Researcher: The target is ubiquitin-conjugating enzyme E2 C: MASQNRDPAAASVAAARKGAEPSGGAARGPVGKRLQQELMTLMMSGDKGISAFPESDNLFKWVGTIHGAAGTVYEDLRYKLSLEFPSGYPYNAPTVKFLTPCYHPNVDTQGNICLDILKDKWSALYDVRTILLSIQSLLGEPNIDSPLNTHAAELWKNPTDAARRAAPGW

The starting binder is this nanobody: QLQLVESGGGLVQAGGSLRLSCTASGSAFLMGWFRQGPGKEREFVASILVKSGSTYYADSVKGRFTISRDNAKNTLYLQMNSLKSEDTAVYYCAALSFDSGGRAEPHWGKGTRVTVSS

Predicted structure:
């Protein structure tokens, strides 16, 4: 059954079989409707230090902003992230990368983030709000035992040194 | 700065209808309605993507409320039919626009009160 309201994957398959649809058609599908809901929820969110909005009229590409959590070495720092949503969202995780350079044990020089919920522990129950809160938490609670950036992991053992190098200005 | 001005609220009997309007002073790519009932948190009602016309509704209003826009008047509407006492709330118009630097910016109206009497 090719109903657009049954399954995001089914809607994506239907769109693909019809060939290239106008961008308005994809936005009317289940993924687009889900993202409209999340966007309106984020507009109402009281979560301090996170926000996310589409970068343009393309609903499938957003820019997120994270301020470091209070009481962490990142407290005064602000970071921008890109979020790109696949046609299989929310069953497939979005691609999330730092746009602002981030010196952190679990972030590489290209902005890739080592966080299990973005990869093998992704759940369709997660949403943009959960992603941003999880990354905000990761900034203050890194996994220094399995780093992407070994220099940052070594410096994290001395929080004063980590804070000086974490500043967005480099 | 995008201004949003709501109108059309009032007192209405259960089962009745009301149409809310929200006039915007500039462009938006997403517009919608939220509401806050007595003693409740503000909640989503409906939204529309300006370019595509794609609409989305909260389950509690689906089938009873219709969101629409008049592009020429830059005015957002919410047609509310089969009103229930639980629809009593202050209704807020909301919009996302892009500023001169291309950044998305949220905007809120001051709200219009709807009271549904039983």
């Amino acid at each position: 059954m090719a109903s657009q309201n049954r399954d995001p994957a089914a809607a994506s398959v239907a769109a693909a079989r019809k060939g290239a649809e106008p961008s308005g058609g994809a936005a009317r599908g289940p993924v687009g409707k889900r993202l409209q809901q999340e966007l309106m929820t984020l507009m109402m969110s009281g979560d301090k230090g996170i926000s996310a909005f589409p970068e343009s009229d393309n609903l499938f590409k957003w820019v997120g902003t994270i301020h470091g959590a209070a009481g962490t070495v990142y407290e005064d720092l602000r970071y921008k992230l890109s979020l790109e949503f696949p046609s299989g969202y929310p069953y497939n995780a979005p691609t999330v990368k730092f746009l602002t350079p981030c010196y952190h044990p679990n972030v590489d020089t290209q902005g890739n983030i080592c966080l299990d919920i973005l990869k093998d522990k992704w759940s369709a129950l997660y949403d943009v709000r959960t992603i941003l809160l999880s990354i905000q938490s990761l900034l203050g609670e890194p996994n220094i035992d399995s780093p992407l950036n070994t220099h940052a992991a070594e410096l994290w053992k001395n929080p004063t040194d980590a804070a000086r190098r974490a500043a967005p200005g480099w | 700065q995008l201004q949003l001005v709501e109108s059309g609220g009032g007192l209405v009997q259960a089962g009745g209808s009301l149409r809310l309007s929200c006039t915007a002073s500039g462009s938006a790519f997403l517009m919608g309605w939220f509401r806050q009932g007595p003693g409740k948190e503000r909640e989503f009602v409906a939204s529309i993507l300006v370019k595509s016309g794609s609409t989305y509704y909260a389950d509690s209003v689906k089938g009873r409320f219709t969101i629409s826009r008049d592009n020429a008047k830059n005015t957002l509407y919410l047609q509310m039919n089969s009103l229930k006492s639980e629809d009593t709330a202050v209704y807020y118009c909301a919009a996302l626009s892009f500023d001169s630097g291309g950044r998305a910016e949220p905007h809120w109206g001051k709200g219009t009160r709807v009271t549904v009497s039983s």

Modeller: Every structure and binding outcome discussed here is a computational prediction, not a measurement.

Researcher: Round 1 changes the binder's phenylalanine 29 to proline and glycine 102 to asparagine. Phe29 rests on target Pro54, and Gly102 grazes target Glu55. True or false: this variant would outperform the start.

Modeller: False. Predicted binding is far worse, so the start stays. No reliable pose emerges. Losing the aromatic ring may be responsible, but the edits aren't separated.

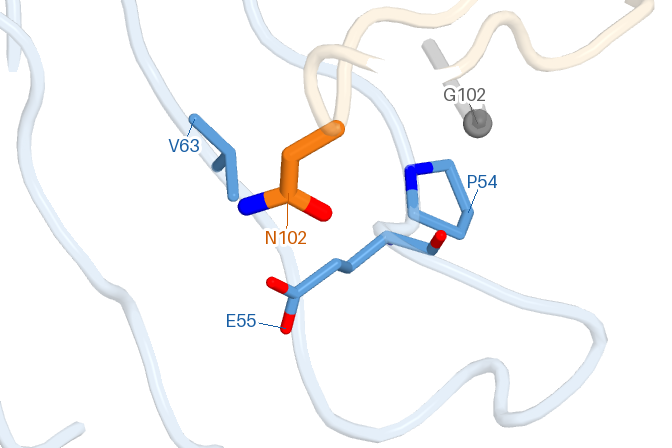
Glycine 102 to asparagine, overlaid on the earlier pose, with the old residue gray, the new orange, and target Pro54, Glu55 and Val63 blue. Here and below, any dashes link polar atoms that lie close in one sampled model; the description keeps to bonds found in a majority of the models.

Researcher: Round 2 changes leucine 30 to isoleucine and serine 52 to aspartate. Leu30 touches target Leu39 and Met40; Ser52 has a backbone hydrogen bond with target Arg28. What is the expected affinity change?

Modeller: A predicted increase, making this the running best. The pose shifts, Ile30 adds target Gln36, and Asp52 keeps the backbone bond. Isoleucine's branching may fit this helix better.

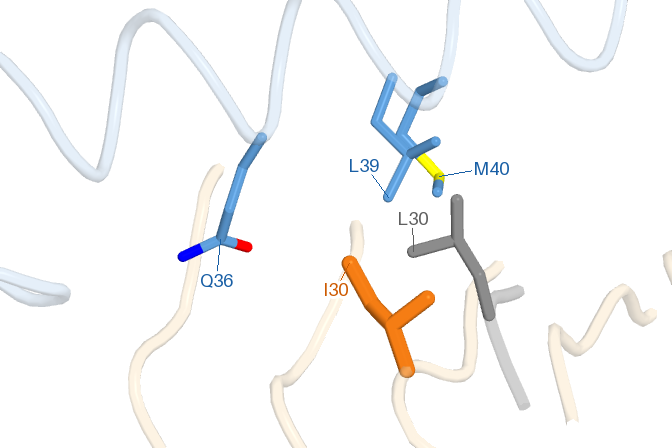
Leucine 30 to isoleucine, with target Gln36, Leu39 and Met40.

Researcher: Round 3 changes isoleucine 30 to valine, threonine 55 to histidine, arginine 103 to histidine and proline 106 to glycine. On the target, Ile30 covers Gln36, Leu39 and Met40, Thr55 has a backbone hydrogen bond with Lys33, Arg103 nears like-charged Lys80, and Pro106 meets Phe53. Assess whether this damages binding.

Modeller: It does; predicted binding suffers, and the edits are dropped. Val30 keeps only Met40, His55 and Gly106 merely brush the target, and His103 has no steady partner. The lost packing and hydrogen bond probably outweigh any relief from repulsion.

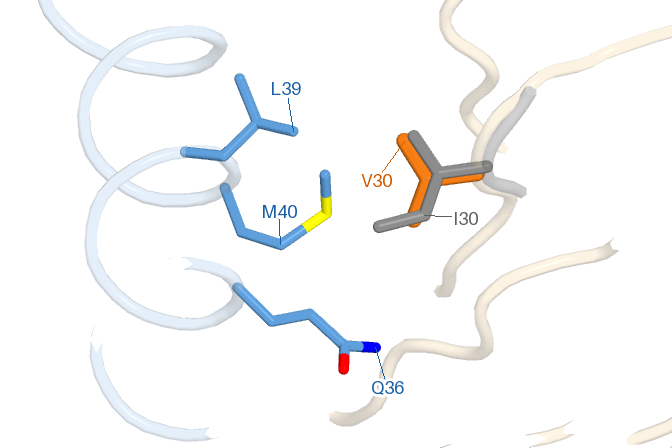
Isoleucine 30 to valine, with target Gln36, Leu39 and Met40.

Researcher: Round 4 changes proline 106 to valine, beside target Phe53. True or false: this would cost some binding.

Modeller: False; it gains predicted binding and becomes the running best. Val106 touches both Phe53 and Met43 of the target, and binder Leu96 also reaches Met43. A branched nonpolar side chain seems to fill this hydrophobic patch better.

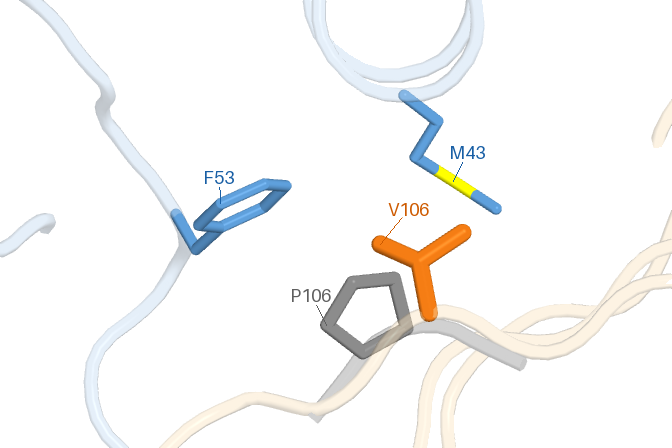
Proline 106 to valine, with target Met43 and Phe53.

Researcher: Round 5 changes phenylalanine 98 to tyrosine and valine 106 to serine. Phe98 lies against target Pro54 and Ser56, and Val106 against target Met43 and Phe53. Should this pair be avoided?

Modeller: Not necessarily; it's predicted to be neutral, and the running best stands. Tyr98 hydrogen-bonds to Pro54's backbone, while Ser106 only grazes Met43. A gain and a loss may cancel.

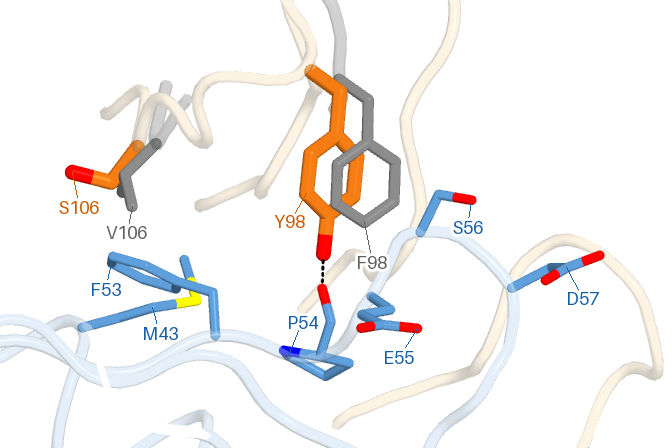
Phenylalanine 98 to tyrosine and valine 106 to serine, with target Met43, Phe53, Pro54 and Ser56.

Researcher: Round 6 again changes phenylalanine 98 to tyrosine and valine 106 to serine, adding aspartate 52 to serine and arginine 103 to aspartate. Asp52 bonds to target Arg28, and Arg103 sits near target Lys80. True or false: this would outperform the running best.

Modeller: False, it is predicted to underperform and isn't kept. Ser52 retains the backbone bond, Tyr98 bonds to the target backbone, and Asp103 forms a salt bridge with target Arg78, while Ser106 again loses packing. Comparison with round 5 implicates the added pair, though their contacts don't explain why.

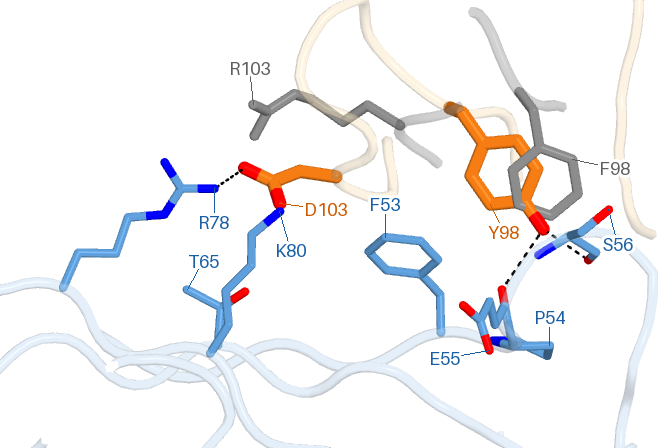
Phenylalanine 98 to tyrosine and arginine 103 to aspartate, with target Pro54, Ser56, Arg78 and Lys80.

Researcher: Round 7 changes glycine 53 to aspartate and valine 106 to asparagine. Gly53 brushes target Arg28; Val106 spans target Met43 and Phe53. How is affinity expected to change?

Modeller: A decrease is predicted, so neither edit stays. Asp53 has no steady contact, and Asn106 keeps both partners. A polar amide may suit that hydrophobic patch poorly, or position 53 may miss glycine's flexibility.

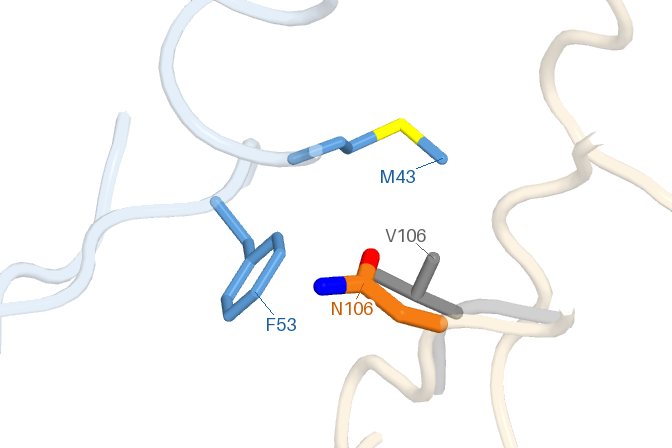
Valine 106 to asparagine, with target Met43 and Phe53.

Researcher: Round 8 returns isoleucine 30 to leucine, where Ile30 touches target Gln36, Leu39 and Met40. Assess whether that damages binding.

Modeller: It does; modelled binding suffers, so isoleucine stays. Leu30 holds only Met40, suggesting that shape matters here even between isomers.

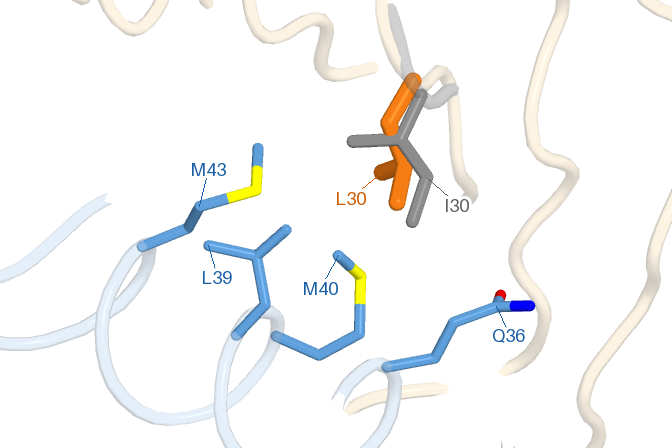
Isoleucine 30 to leucine, with target Gln36, Leu39, Met40 and Met43.

Researcher: Round 9 changes alanine 94 to leucine. Ala94 only just reaches target Met43. True or false: this would cost some binding.

Modeller: True, predicted binding falls, and alanine stays. Leu94 presses on Met43, but binder Ile30 and Leu96 lose target Leu39, and Leu96 loses Met43 too. The added bulk probably disturbs neighbouring packing.

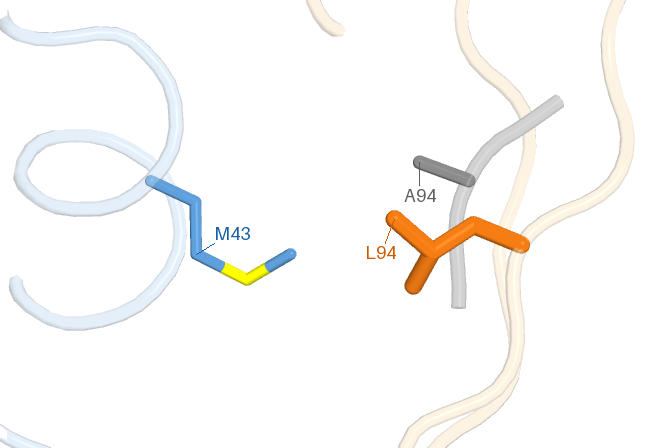
Alanine 94 to leucine, with target Met43.

Researcher: Round 10 changes phenylalanine 29 to histidine, serine 47 to leucine, serine 54 to leucine and phenylalanine 98 to leucine. On the target, Phe29 now touches Leu39, Pro54, Asp57 and Leu59; Ser47 hydrogen-bonds to Gln36; Ser54 meets Ala27 and Arg28; and Phe98 meets Pro54 and Ser56. Should this set be avoided?

Modeller: Yes, predicted binding drops sharply, and it is discarded. There is no dependable pose to inspect. Removing two phenyl rings and two small polar side chains plausibly disrupts both packing and hydrogen bonding.

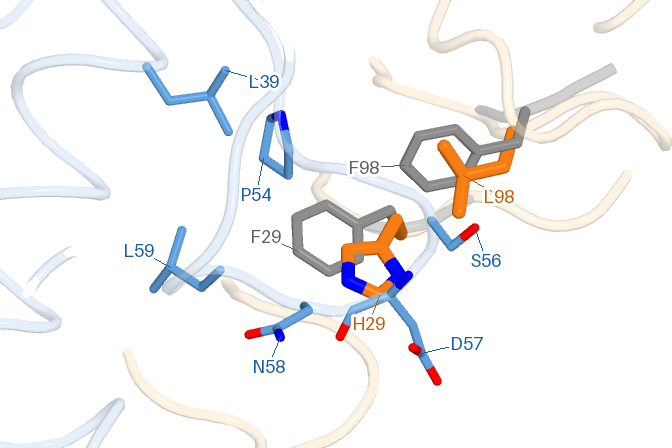
Phenylalanine 29 to histidine and phenylalanine 98 to leucine, overlaid on the earlier pose, with target Leu39, Pro54, Ser56 and Leu59.

Researcher: Round 11 changes aspartate 52 to tryptophan, glycine 53 to tyrosine, phenylalanine 98 to tyrosine and serine 100 to alanine. Asp52 bonds to target Arg28, which Gly53 grazes; Phe98 meets target Pro54 and Ser56; Ser100 has no steady partner. True or false: this would outperform the running best.

Modeller: True, it is predicted to bind better and becomes the running best. Trp52 keeps the backbone bond and covers target Gly24 and Ala27. Tyr98 bonds to Pro54's backbone and adds target Glu55. Tyr53 and Ala100 make no steady contact. The broad indole may suit those small target residues, though no edit is isolated.

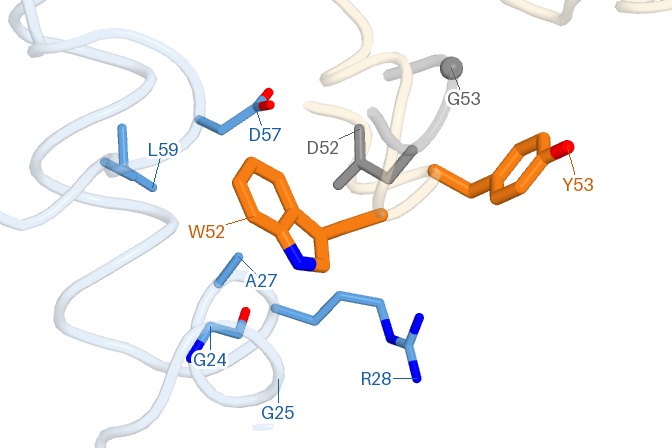
Aspartate 52 to tryptophan and glycine 53 to tyrosine, with target Gly24, Ala27 and Arg28.

Researcher: Round 12 changes tyrosine 98 to valine. Tyr98 lies along target Pro54, Glu55 and Ser56. What is the expected affinity change?

Modeller: A predicted decrease, so tyrosine stays. Val98 loses the hydrogen bond and only skims Pro54 and Glu55. It is probably too short for this stretch.

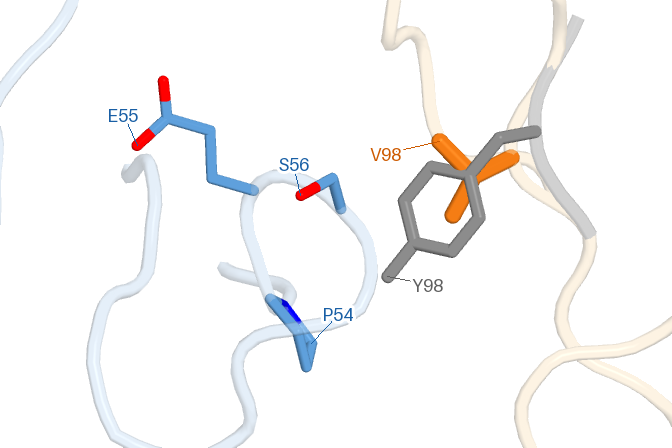
Tyrosine 98 to valine, with target Pro54, Glu55 and Ser56.

Researcher: Round 13 revisits isoleucine 30 to leucine, with Ile30 now touching target Gln36, Leu39, Met40 and Met43. Does it damage binding?

Modeller: It doesn't; predicted binding is stable, and the running best stands. Leu30 keeps all but Gln36, which may explain the difference from round 8. The same edit can behave differently once its surroundings change.

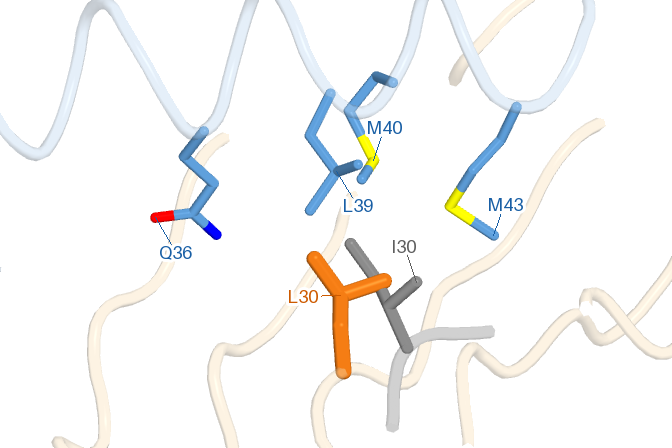
Isoleucine 30 to leucine, with target Gln36, Leu39, Met40 and Met43.

Researcher: Round 14 changes phenylalanine 29 to leucine, isoleucine 30 to valine, tryptophan 52 to tyrosine and alanine 94 to tyrosine. On the target, Phe29 bridges Leu39, Pro54, Asp57 and Leu59, Ile30 lines the Met40 helix, Trp52 meets Gly24, Ala27 and Arg28, and Ala94 grazes Met43. True or false: this would cost binding.

Modeller: True, the predicted loss is large, and nothing carries forward. Leu29 keeps only Pro54, Val30 hardly reaches the helix, and Tyr52 lacks the Arg28 bond. Tyr94 contacts Met43 but may crowd it. Several losses probably add up.

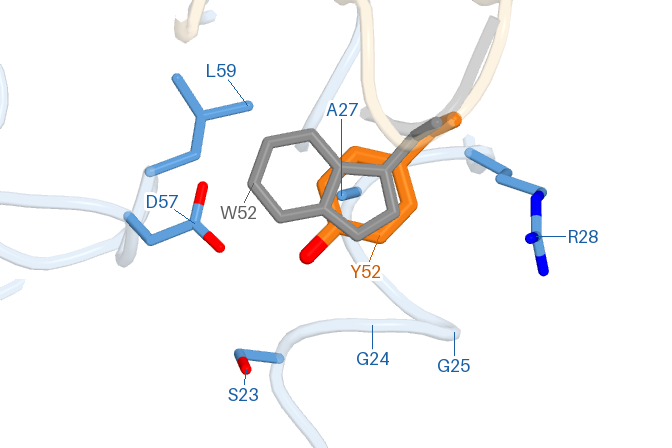
Tryptophan 52 to tyrosine, with target Gly24, Ala27 and Arg28.

Researcher: Round 15 changes tryptophan 52 to serine and valine 106 to serine. Trp52 covers target Gly24 and Ala27; Val106 spans target Met43 and Phe53. Should this pair be avoided?

Modeller: Yes, computed binding drops, so the running best holds. Ser52 keeps Gly24 and the backbone bond but loses Ala27, and Ser106 merely brushes Met43. Reduced nonpolar coverage is the likely cause.

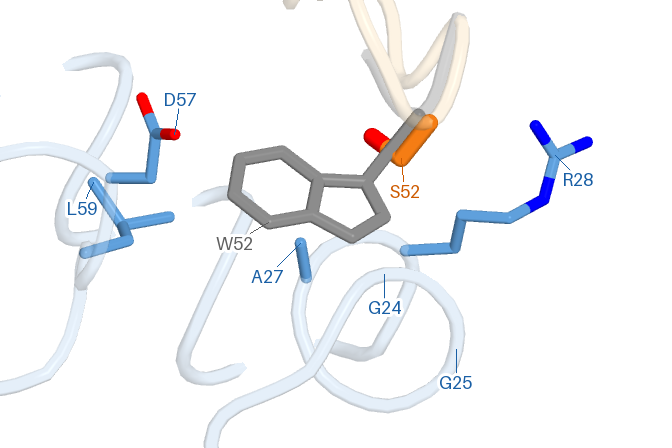
Tryptophan 52 to serine, with target Gly24, Ala27 and Arg28.

Researcher: Round 16 changes phenylalanine 29 to aspartate, isoleucine 30 to threonine, alanine 95 to valine and valine 106 to isoleucine. Phe29 and Ile30 share target Leu39; Val106 touches target Met43, which Ala95 grazes. True or false: this would outperform the running best.

Modeller: False, predicted binding is far worse, and the edits are dropped. The binder adopts a different pose, with Thr30, Ile106 and, faintly, Val95 against target Leu125, and Asp29 without a steady partner. Polar residues at 29 and 30 probably cannot hold the original hydrophobic site.

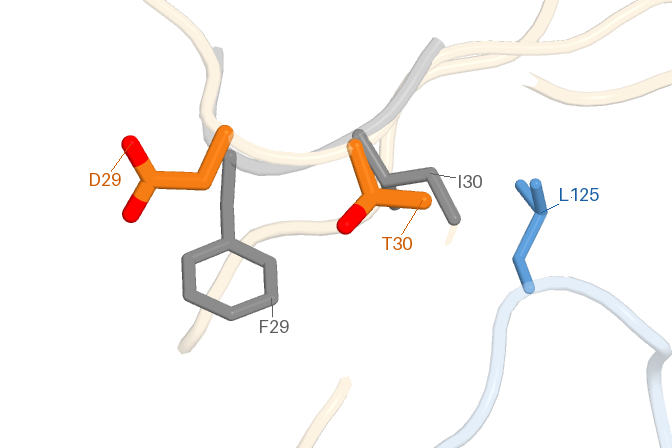
Isoleucine 30 to threonine and phenylalanine 29 to aspartate, with target Leu125 and the old binder overlaid on the new pose.

Researcher: Which design is best overall?

Modeller: The round 11 design, predicted to bind far better than the start. It carries Ile30, Trp52, Tyr53, Tyr98, Ala100 and Val106: QLQLVESGGGLVQAGGSLRLSCTASGSAFIMGWFRQGPGKEREFVASILVKWYSTYYADSVKGRFTISRDNAKNTLYLQMNSLKSEDTAVYYCAALSYDAGGRAEVHWGKGTRVTVSS

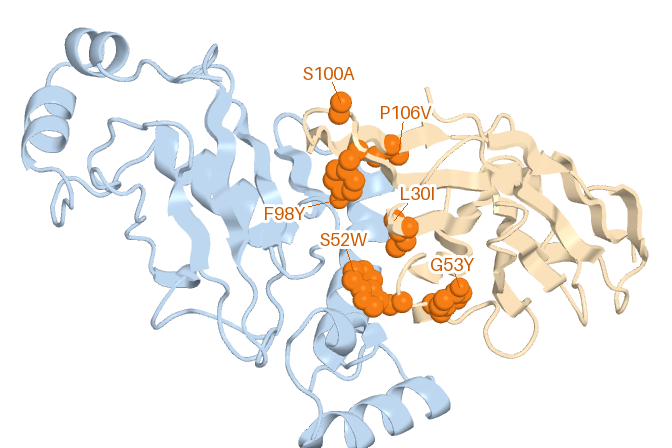
The whole final complex, with the target pale blue, the binder pale orange and side chains that differ from the start as orange spheres.

Researcher: What does this target want from a binder?

Modeller: The predictions favor nonpolar cover over target Leu39, Met40, Met43, Met44 and Phe53. Single edits support binder Val106 and Ile30, although leucine at 30 can tie. They also favor tyrosine over valine at 98, along target Pro54 to Ser56. Binder Phe29 and Trp52 appear useful as large aromatics, but that evidence comes from combined edits. Binder Phe34, Phe44, Leu96 and Trp108, never edited, complete the packing, while Ser47, Ser54, Thr55 and Tyr56 supply hydrogen bonds around target Lys33, Gln36 and Gln37.

The predictions disfavor bulk at binder position 94, and combinations that replace Phe29 or put smaller or polar residues at 30. Glycine and polar residues at 106 never appear in an improvement. New contacts tend to help when the existing hydrophobic packing survives.